A binder for this type III secretion protein from Pseudomonas has to deal with a mostly helical surface where leucine, methionine and aromatic side chains lie among glutamates and glutamines. It has to cover the greasy parts without stranding polar groups away from water or a partner.

Target sequence: MKLSNEQQDVLQLLAWLHLQCAKPERARVLLEVLLRADPLHRGGCRAAVVVALELGDWAGAERQCLALREAGESRPALWLCLSQAQQMAGRLEQAQASYAEYQRRKARP

Starting nanobody (VHH): QLQLVESGGGLVQAGGSMRLSCAASRNTDDLTVGWHRQAPGKQRELVAKIRGRRTRYADSVKGRFTISRDNTKNTVYLQMNSLKVEDTAVYYCAAWRLGEFPAYWGQGTQVTVSS

Modelled complex:
């Protein structure tokens, strides 16, 4: 299924709005449609991380974060989300390393 | 900063009930507060969380566990009914907000369910 750029933007916006309204399951459904049409949609992938965190799927959030990192994601928020997934899974040492990376990247001009 | 102190754990027979308490050093309305558990050899898992008036439960505990909050005491409770041997774990209280690090964790309380 092909989606226009405008349709992709609407799906991403609606997913974020559902997250704001504490409806992560509905956001996940919208993101599944978006990411099936464009698996490399960065906004969609980032929202999928947040959905996983909200659902308590720590392993899923971490897997998505690592995939985004391998794809060259440069936004500092990636490492923040990775640190949260790791700490909530009980892996504090890894989470501290990820958080330190977040802070280094946030401080770059 | 925020300190969390768990209480209420112990030994209980299968089918029994137990209530865990998580006392916070300040109001936590601006945070998600949740109960997590870790059985030996397993990863720590979310059991239940509360943010504002919204609650969410792991599928394995739905219908048996209830999370609640008493804002006058800055305390979050986990009422555990119909306990099973597989509920045996160390239970941790946590408070967190997406986008902040680190999350606040209590020291944990052991819950042991005997058959």
């Amino acid at each position: 299924m092909k989606l226009s750029n405008e349709q992709q933007d609407v799906l991403q916006l609606l997913a974020w709005l559902h997250l704001q309204c504490a409806k992560p399951e509905r956001a996940r459904v919208l993101l599944e449609v978006l990411l099936r049409a464009d698996p490399l949609h960065r906004g969609g992938c980032r929202a999928a991380v947040v959905v996983a965190l909200e659902l308590g799927d720590w392993a899923g959030a971490e897997r998505q974060c690592l995939a985004l990192r391998e794809a060259g994601e440069s936004r500092p928020a990636l490492w923040l989300c990775l640190s949260q997934a790791q700490q909530m899974a009980g892996r504090l040492e890894q989470a501290q390393a990820s958080y330190a990376e977040y802070q280094r990247r946030k401080a770059r001009p | 900063q925020l300190q969390l102190v768990e209480s209420g754990g112990g030994l209980v027979q299968a089918g029994g009930s137990m209530r865990l308490s998580c006392a916070a050093s300040r109001n936590t309305d601006d945070l998600t507060v949740g109960w997590h558990r870790q059985a030996p050899g397993k990863q720590r898992e979310l059991v239940a969380k509360i943010r504002g008036r919204r609650t969410r439960y792991a599928d394995s505990v739905k219908g048996r566990f209830t999370i609640s909050r008493d804002n006058t005491k800055n305390t979050v409770y986990l009422q555990m009914n119909s306990l099973k041997v597989e509920d045996t774990a160390v239970y941790y209280c946590a408070a967190w907000r997406l986008g902040e690090f680190p999350a606040y964790w209590g020291q944990g309380t052991q819950v042991t369910v005997s058959s």

All structures and outcomes here come from a prediction model, and none from a binding experiment. Numbering is sequential along each chain rather than by an antibody scheme.

In the starting model, the nanobody's CDR2 forms salt bridges from Lys49 to target Glu54 and from Arg56 to target Glu25. In CDR3, Trp96 rests on target Met88, Leu98 meets target Gln84, and Phe101 lies against target Gln87, Ala95, Gln96 and Tyr99. Framework Leu46 and Trp105 reach target Trp58 and Met88, respectively. Each variant is made from, and compared with, the best design so far, which I call the parent.

## Variant 1: R56N and A103F

Arg56 in CDR2 pairs with target Glu25 and touches Pro24, while the backbone of Ala103 in CDR3 hydrogen-bonds to target Gln87. Predicted affinity falls sharply, and the model cannot place the nanobody reliably. Losing the salt bridge or crowding the interface with a phenyl ring could each be responsible.

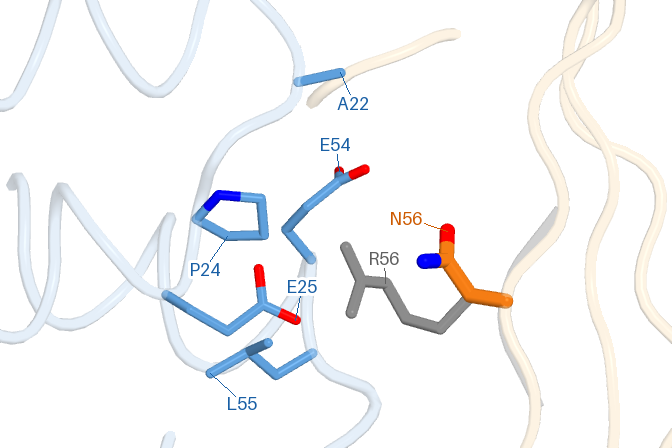
R56N laid onto the parent's pose, with the old side chain gray, the new one orange, and target residues including Pro24 and Glu25 blue. Each close-up shows one of several predicted models, with close polar atoms joined by dashes; the discussion ignores those that don't recur across predictions.

## Variant 2: R51E

This substitution reverses the charge of CDR2 Arg51, which has no consistent contact with the target. The variant is a better predicted binder and becomes the parent. Glu51 sits near target Glu54, where like charges should repel, so the local contacts do not explain the gain. Elsewhere, binder Leu98 and Ala103 gain packing against target Leu53 and Gln87, respectively.

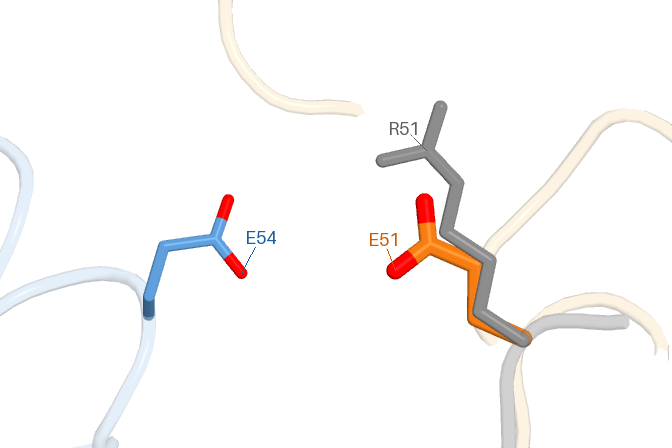
R51E beside target Glu54.

## Variant 3: A94V and L98D

Both positions are in CDR3, where Ala94 grazes target Met88 and Leu98 leans on target Leu53. The result is a much poorer predicted binder with no dependable binding mode. A carboxylate is probably a poor match for a leucine contact, although the branched valine may also contribute.

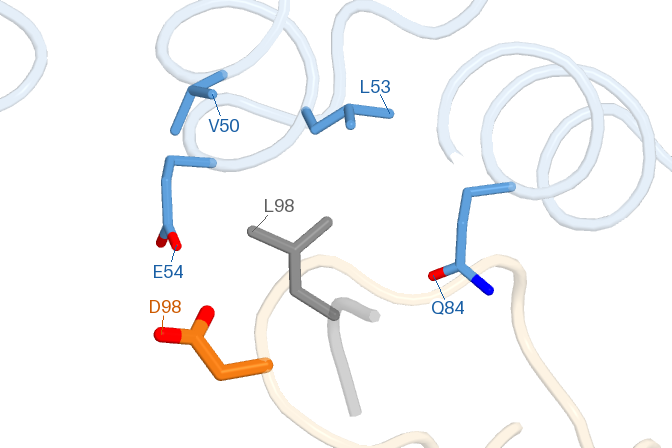
L98D laid onto the parent's pose, near target Val50, Leu53, Glu54 and Gln84.

## Variant 4: R97D and G99L

In CDR3, Arg97 brushes target Gln84, and Gly99 just reaches target Leu80 and Gln84. Predicted affinity drops steeply, leaving the arrangement of the complex uncertain. Reversing a charge and replacing a flexible glycine could each disturb the loop, and this pair cannot separate them.

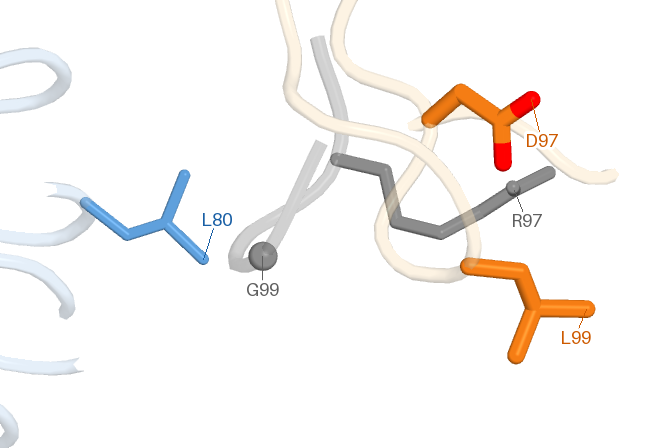
R97D and G99L laid onto the parent's pose, near target Leu80.

## Variant 5: E100R

Glu100 in CDR3 makes a backbone hydrogen bond to target Gln84. With arginine here, predicted affinity falls a long way and no convincing complex forms. Arginine has the same backbone groups, so I suspect that its charge or length upsets the loop's position.

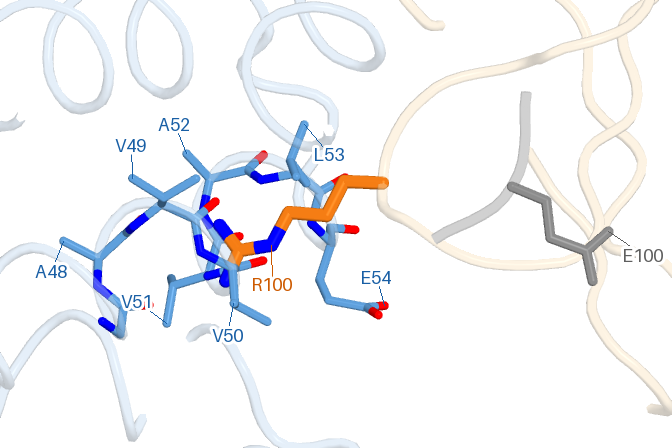
E100R laid onto the parent's pose, with target residues Ala47 through Glu54.

## Variant 6: R54K and G99L

CDR2 Arg54 lies against target Ala22 and hydrogen-bonds to its backbone, while CDR3 Gly99 skims target Leu80 and Gln84. Predicted affinity rises, and both substitutions carry forward. Lys54 keeps the packing without the hydrogen bond. Leu99 reaches target Cys81, and both it and binder Arg97 gain backbone hydrogen bonds to target Gln84. Leucine plausibly seats the loop, though its effect is not isolated. Its presence here makes R97D the likelier culprit in variant 4.

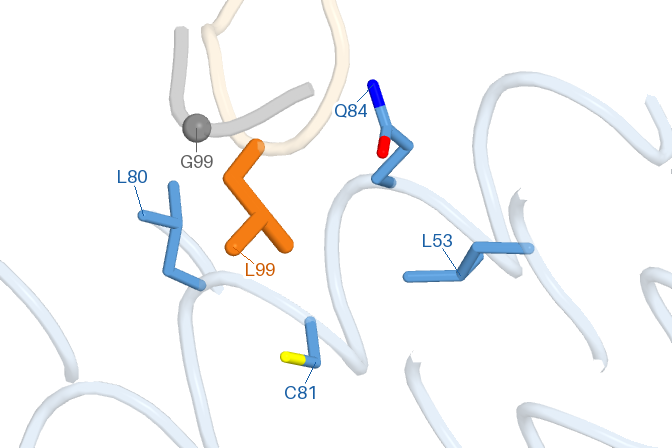
G99L among target Leu53, Leu80, Cys81 and Gln84.

## Variant 7: R97K and L99F

Both CDR3 residues hydrogen-bond through their backbones to target Gln84, and Leu99 also touches target Cys81. Predicted affinity is essentially unchanged, so the parent stays. Phe99 keeps its bond and spreads over target Val50, Leu80 and Cys81, but Lys97 loses its bond and binder Lys49 loses its salt bridge. The gains and losses may cancel.

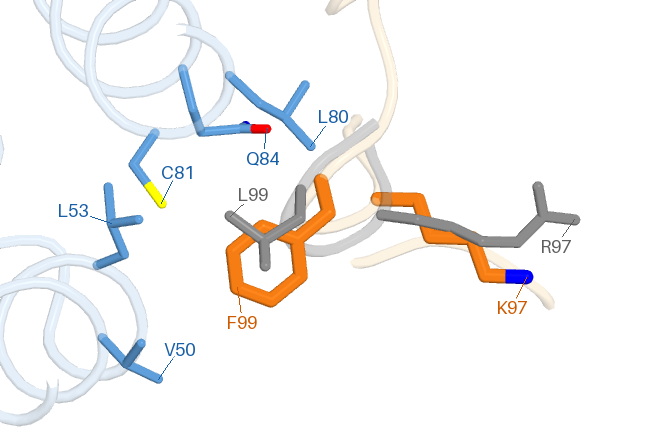
R97K and L99F with target Val50, Leu53, Leu80, Cys81 and Gln84.

## Variant 8: E51K and K54R

In CDR2, Glu51 lies near the like-charged target Glu54, and Lys54 touches target Ala22. This pair gives a better predicted binder, which becomes the parent. Lys51 has no persistent partner, the restored Arg54 still meets Ala22, and framework His36 gains a hydrogen bond to target Trp58. Relief of repulsion may help, but charge alone cannot explain position 51, since glutamate earlier beats arginine. The change at 54 may share the credit.

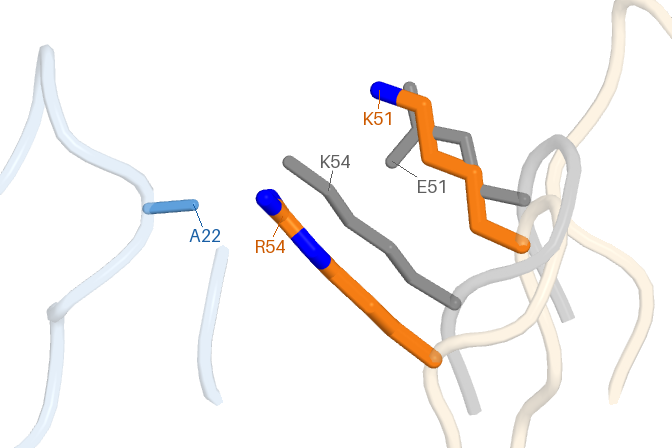
E51K and K54R with target Ala22.

## Variant 9: L98W and A103S

Within CDR3, Leu98 contacts target Leu53 and the Ala103 backbone bonds to target Gln87. Predicted affinity falls heavily, and the model settles on no clear placement. The indole may be too large for the leucine's space, or the serine hydroxyl may be unwelcome.

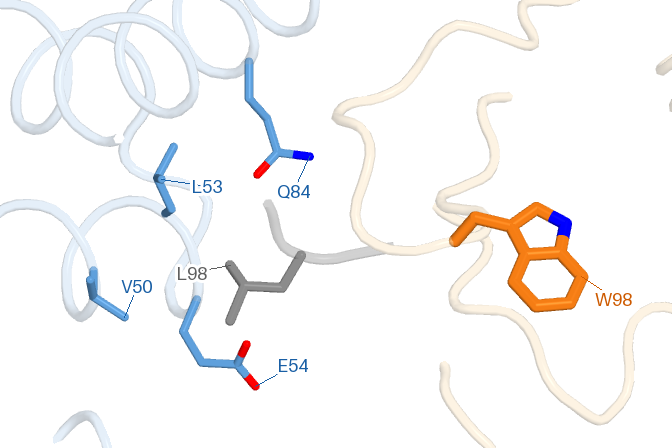
L98W laid onto the parent's pose, near target Val50, Leu53, Glu54 and Gln84.

## Variant 10: L99S

Leu99, whose backbone bonds to target Gln84, becomes small and polar. The variant is a far poorer predicted binder. Ser99 holds no stable contact, and binder His36 and Trp96 lose interactions with target Trp58. This single substitution suggests that a sizeable nonpolar side chain helps hold the CDR3 backbone in its bonding position.

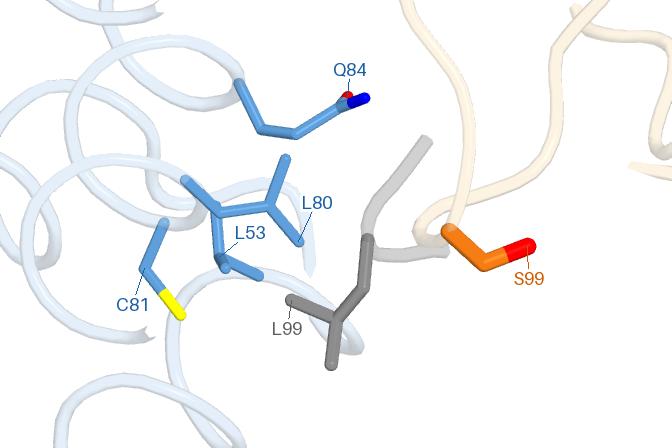
L99S facing target Leu53, Leu80, Cys81 and Gln84.

## Variant 11: W96F

Trp96 in CDR3 spans target Trp58 and Met88. Shrinking the ring brings a large fall in predicted affinity. Phe96 reaches only Met88, while binder Lys49 loses its salt bridge and Glu100 its hydrogen bond. The full indole seems necessary to bridge the two target side chains.

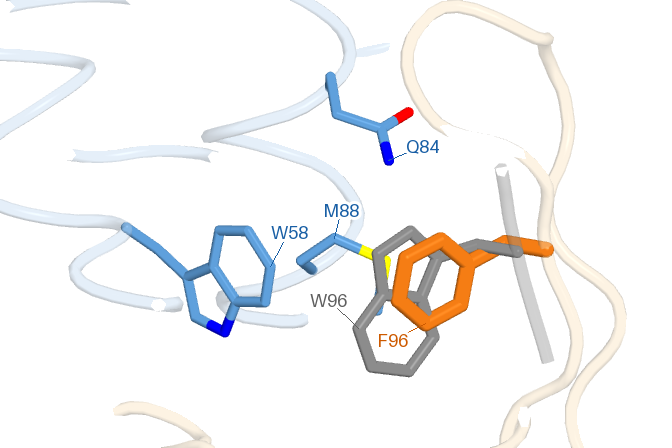
W96F with target Trp58, Gln84 and Met88.

## Variant 12: R56Y

In this parent, CDR2 Arg56 pairs with target Glu25 and rests against target Leu55. Tyrosine makes a poorer predicted binder. It preserves the Leu55 contact but cannot form the salt bridge, which probably accounts for some of the loss. Contact with target Trp58 also shifts from binder His36 and Trp96 to Leu46.

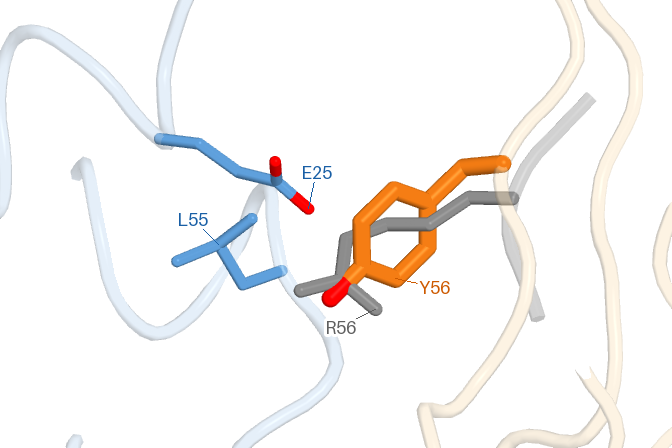
R56Y beside target Glu25 and Leu55.

## Variant 13: L99G and A103S

The backbones of these CDR3 residues bond to target Gln84 and Gln87, respectively. Predicted affinity plunges, with no trustworthy model of the complex. Removing the leucine fits the result for L99S, but earlier parents dock with Gly99, so Ser103 may well add to the damage.

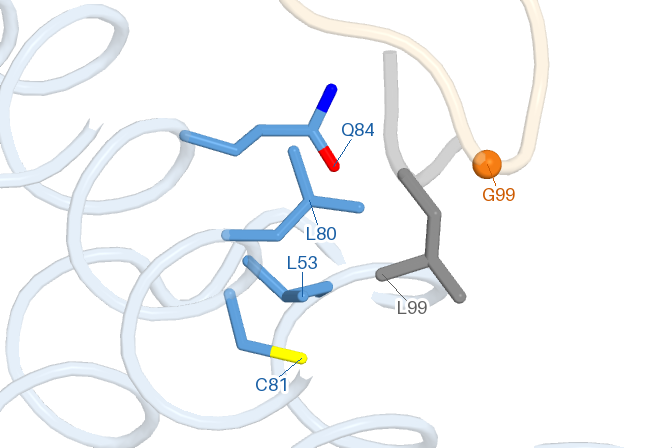
L99G laid onto the parent's pose, near target Leu53, Leu80, Cys81 and Gln84.

## Variant 14: R97N

Arg97 in CDR3 engages target Gln84 through a backbone hydrogen bond. The asparagine variant is a much poorer predicted binder. Asn97 only grazes Gln84, and neighbouring Trp96 comes away from target Trp58. A long, positive side chain may support the loop's shape, consistent with the earlier variants carrying lysine and aspartate here.

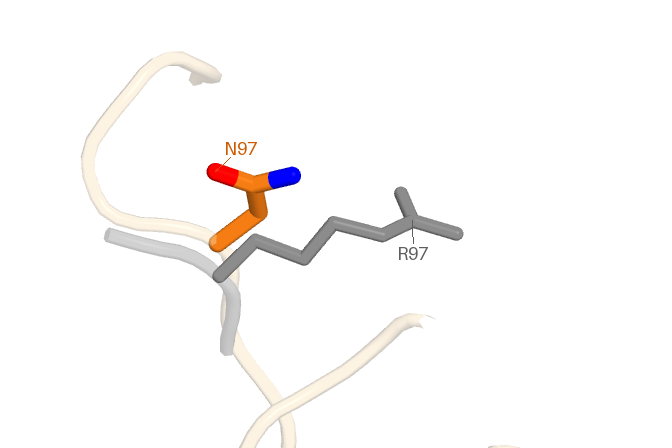
R97N, with no target residue close enough to be drawn.

## Variant 15: F101R

The ring of CDR3 Phe101 nestles among target Ser83, Gln87, Ala95, Gln96 and Tyr99. Predicted affinity falls substantially. Arg101 hydrogen-bonds to Ser83 and touches target Leu80 and Tyr99, but gives up the other contacts. One polar bond apparently cannot repay the lost aromatic packing and the cost of partly burying a charge.

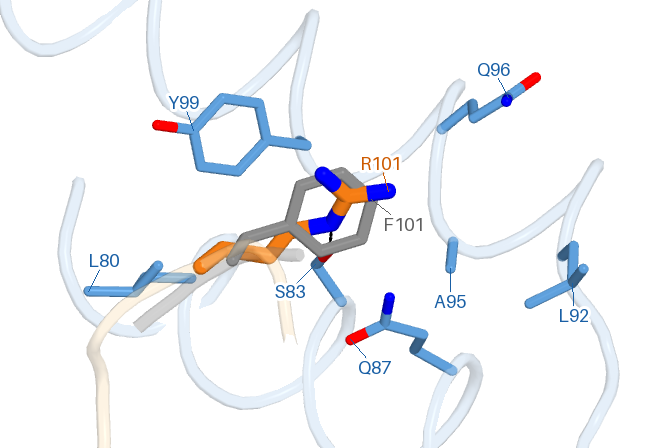
F101R among target Leu80, Ser83, Gln87, Ala95, Gln96 and Tyr99.

## Variant 16: L98R and L99I

Leu98 sits against target Leu53, and its CDR3 neighbour Leu99 bonds to target Gln84. Together the substitutions yield a far poorer predicted binder. Arg98 leaves Leu53 and makes a backbone bond to Gln84, while binder positions 97 and 99 lose theirs. Ile99 covers target Leu53, Leu80 and Cys81. The loop appears to shift, and either substitution could be the cause.

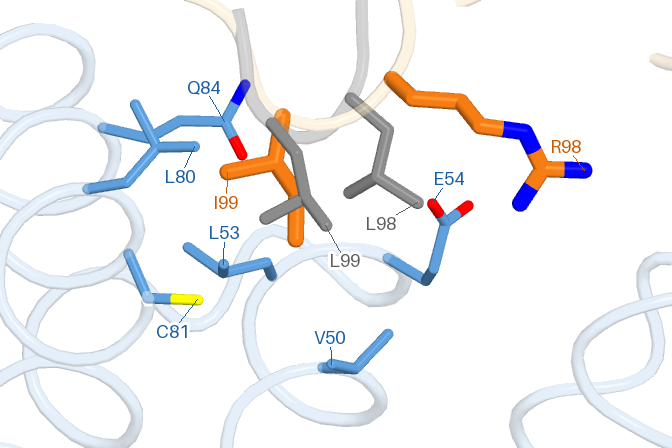
L98R and L99I with target Val50, Leu53, Glu54, Leu80, Cys81 and Gln84.

## Variant 17: A103T

Ala103, the CDR3 backbone partner of target Gln87, gains a branched side chain. Predicted affinity falls sharply. Thr103 keeps the bond and adds packing against target Gln87 and Met88, yet binder His36 and Trp96 lose interactions with target Trp58, and framework Arg44 leaves target Gly90. The added bulk may lever the neighbouring surfaces apart.

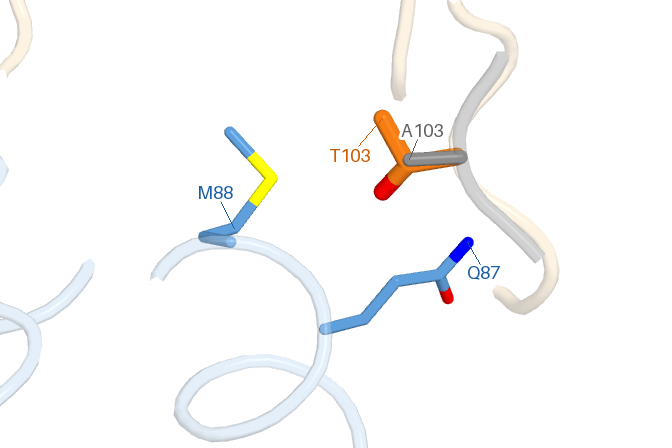
A103T beside target Gln87 and Met88.

## Variant 18: A94R

Ala94, at the base of CDR3, makes only glancing contact with target Met88. Arginine produces a much poorer predicted binder that the model cannot dock with confidence. There is probably too little room for a long, charged side chain.

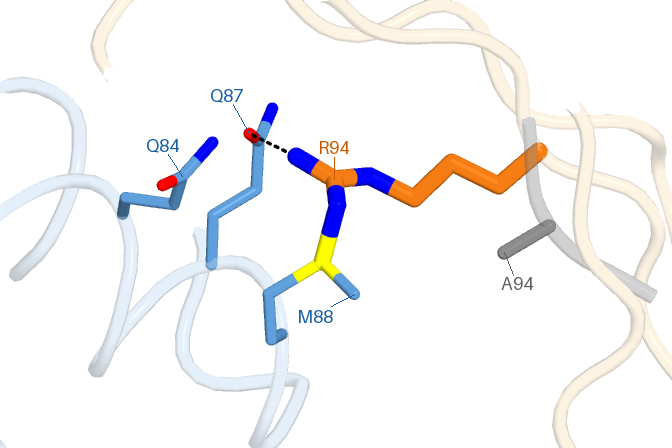
A94R with target Gln84, Gln87 and Met88.

## Variant 19: F101L

An aliphatic side chain replaces the CDR3 ring that contacts target Ser83, Gln87, Ala95, Gln96 and Tyr99. The fall in predicted affinity is large. Leu101 touches target Leu80, Ser83, Gln84 and Tyr99 but misses Gln87, Ala95 and Gln96. Hydrophobicity alone seems insufficient without the ring's reach and flat face.

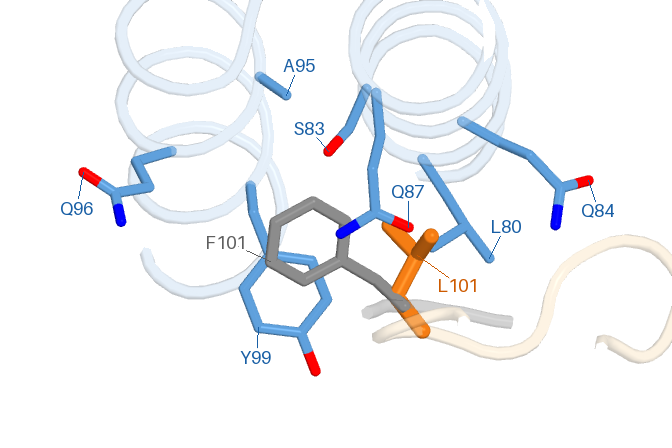
F101L among target Leu80, Ser83, Gln84, Gln87, Ala95, Gln96 and Tyr99.

## What the predictions favor

The best design is variant 8: QLQLVESGGGLVQAGGSMRLSCAASRNTDDLTVGWHRQAPGKQRELVAKIKGRRTRYADSVKGRFTISRDNTKNTVYLQMNSLKVEDTAVYYCAAWRLLEFPAYWGQGTQVTVSS

It is a far better predicted binder than the start, with a confidently modelled interface. Because position 54 returns to arginine, the net substitutions are just R51K and G99L.

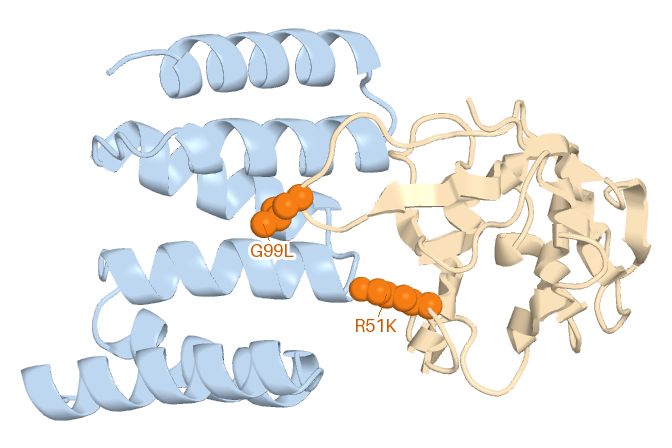
The final complex, with the target pale blue, the nanobody pale orange, and the side chains that differ from the start as orange spheres.

The predictions favor an interface carried by CDR3. Tryptophan at 96 bridges target Trp58 and Met88, leucine at 98 meets target Leu53, and phenylalanine at 101 fills the space between target Gln87 and Tyr99. Position 99 prefers a large nonpolar residue, with phenylalanine tolerated alongside Lys97. The backbones of binder Arg97, Leu99 and Glu100 all bond to target Gln84, and their side chains matter too, probably by shaping the loop.

Around that core, the favored design pairs Lys49 and Arg56 with target Glu54 and Glu25, and uses framework His36, Arg44 and Trp105 to cover target Trp58 and the stretch from Met88 to Gly90. It has lysine at 51, though no direct contact explains why.

The models argue against enlarging Ala94 or Ala103, shrinking the aromatics at 96 and 101, putting a short polar residue at 97 or 99, or reversing the charge at 100. Charge or extra bulk at 98 also looks risky, although it appears only in paired substitutions. Judge any added contact by the whole interface, since a local gain can come with larger losses nearby.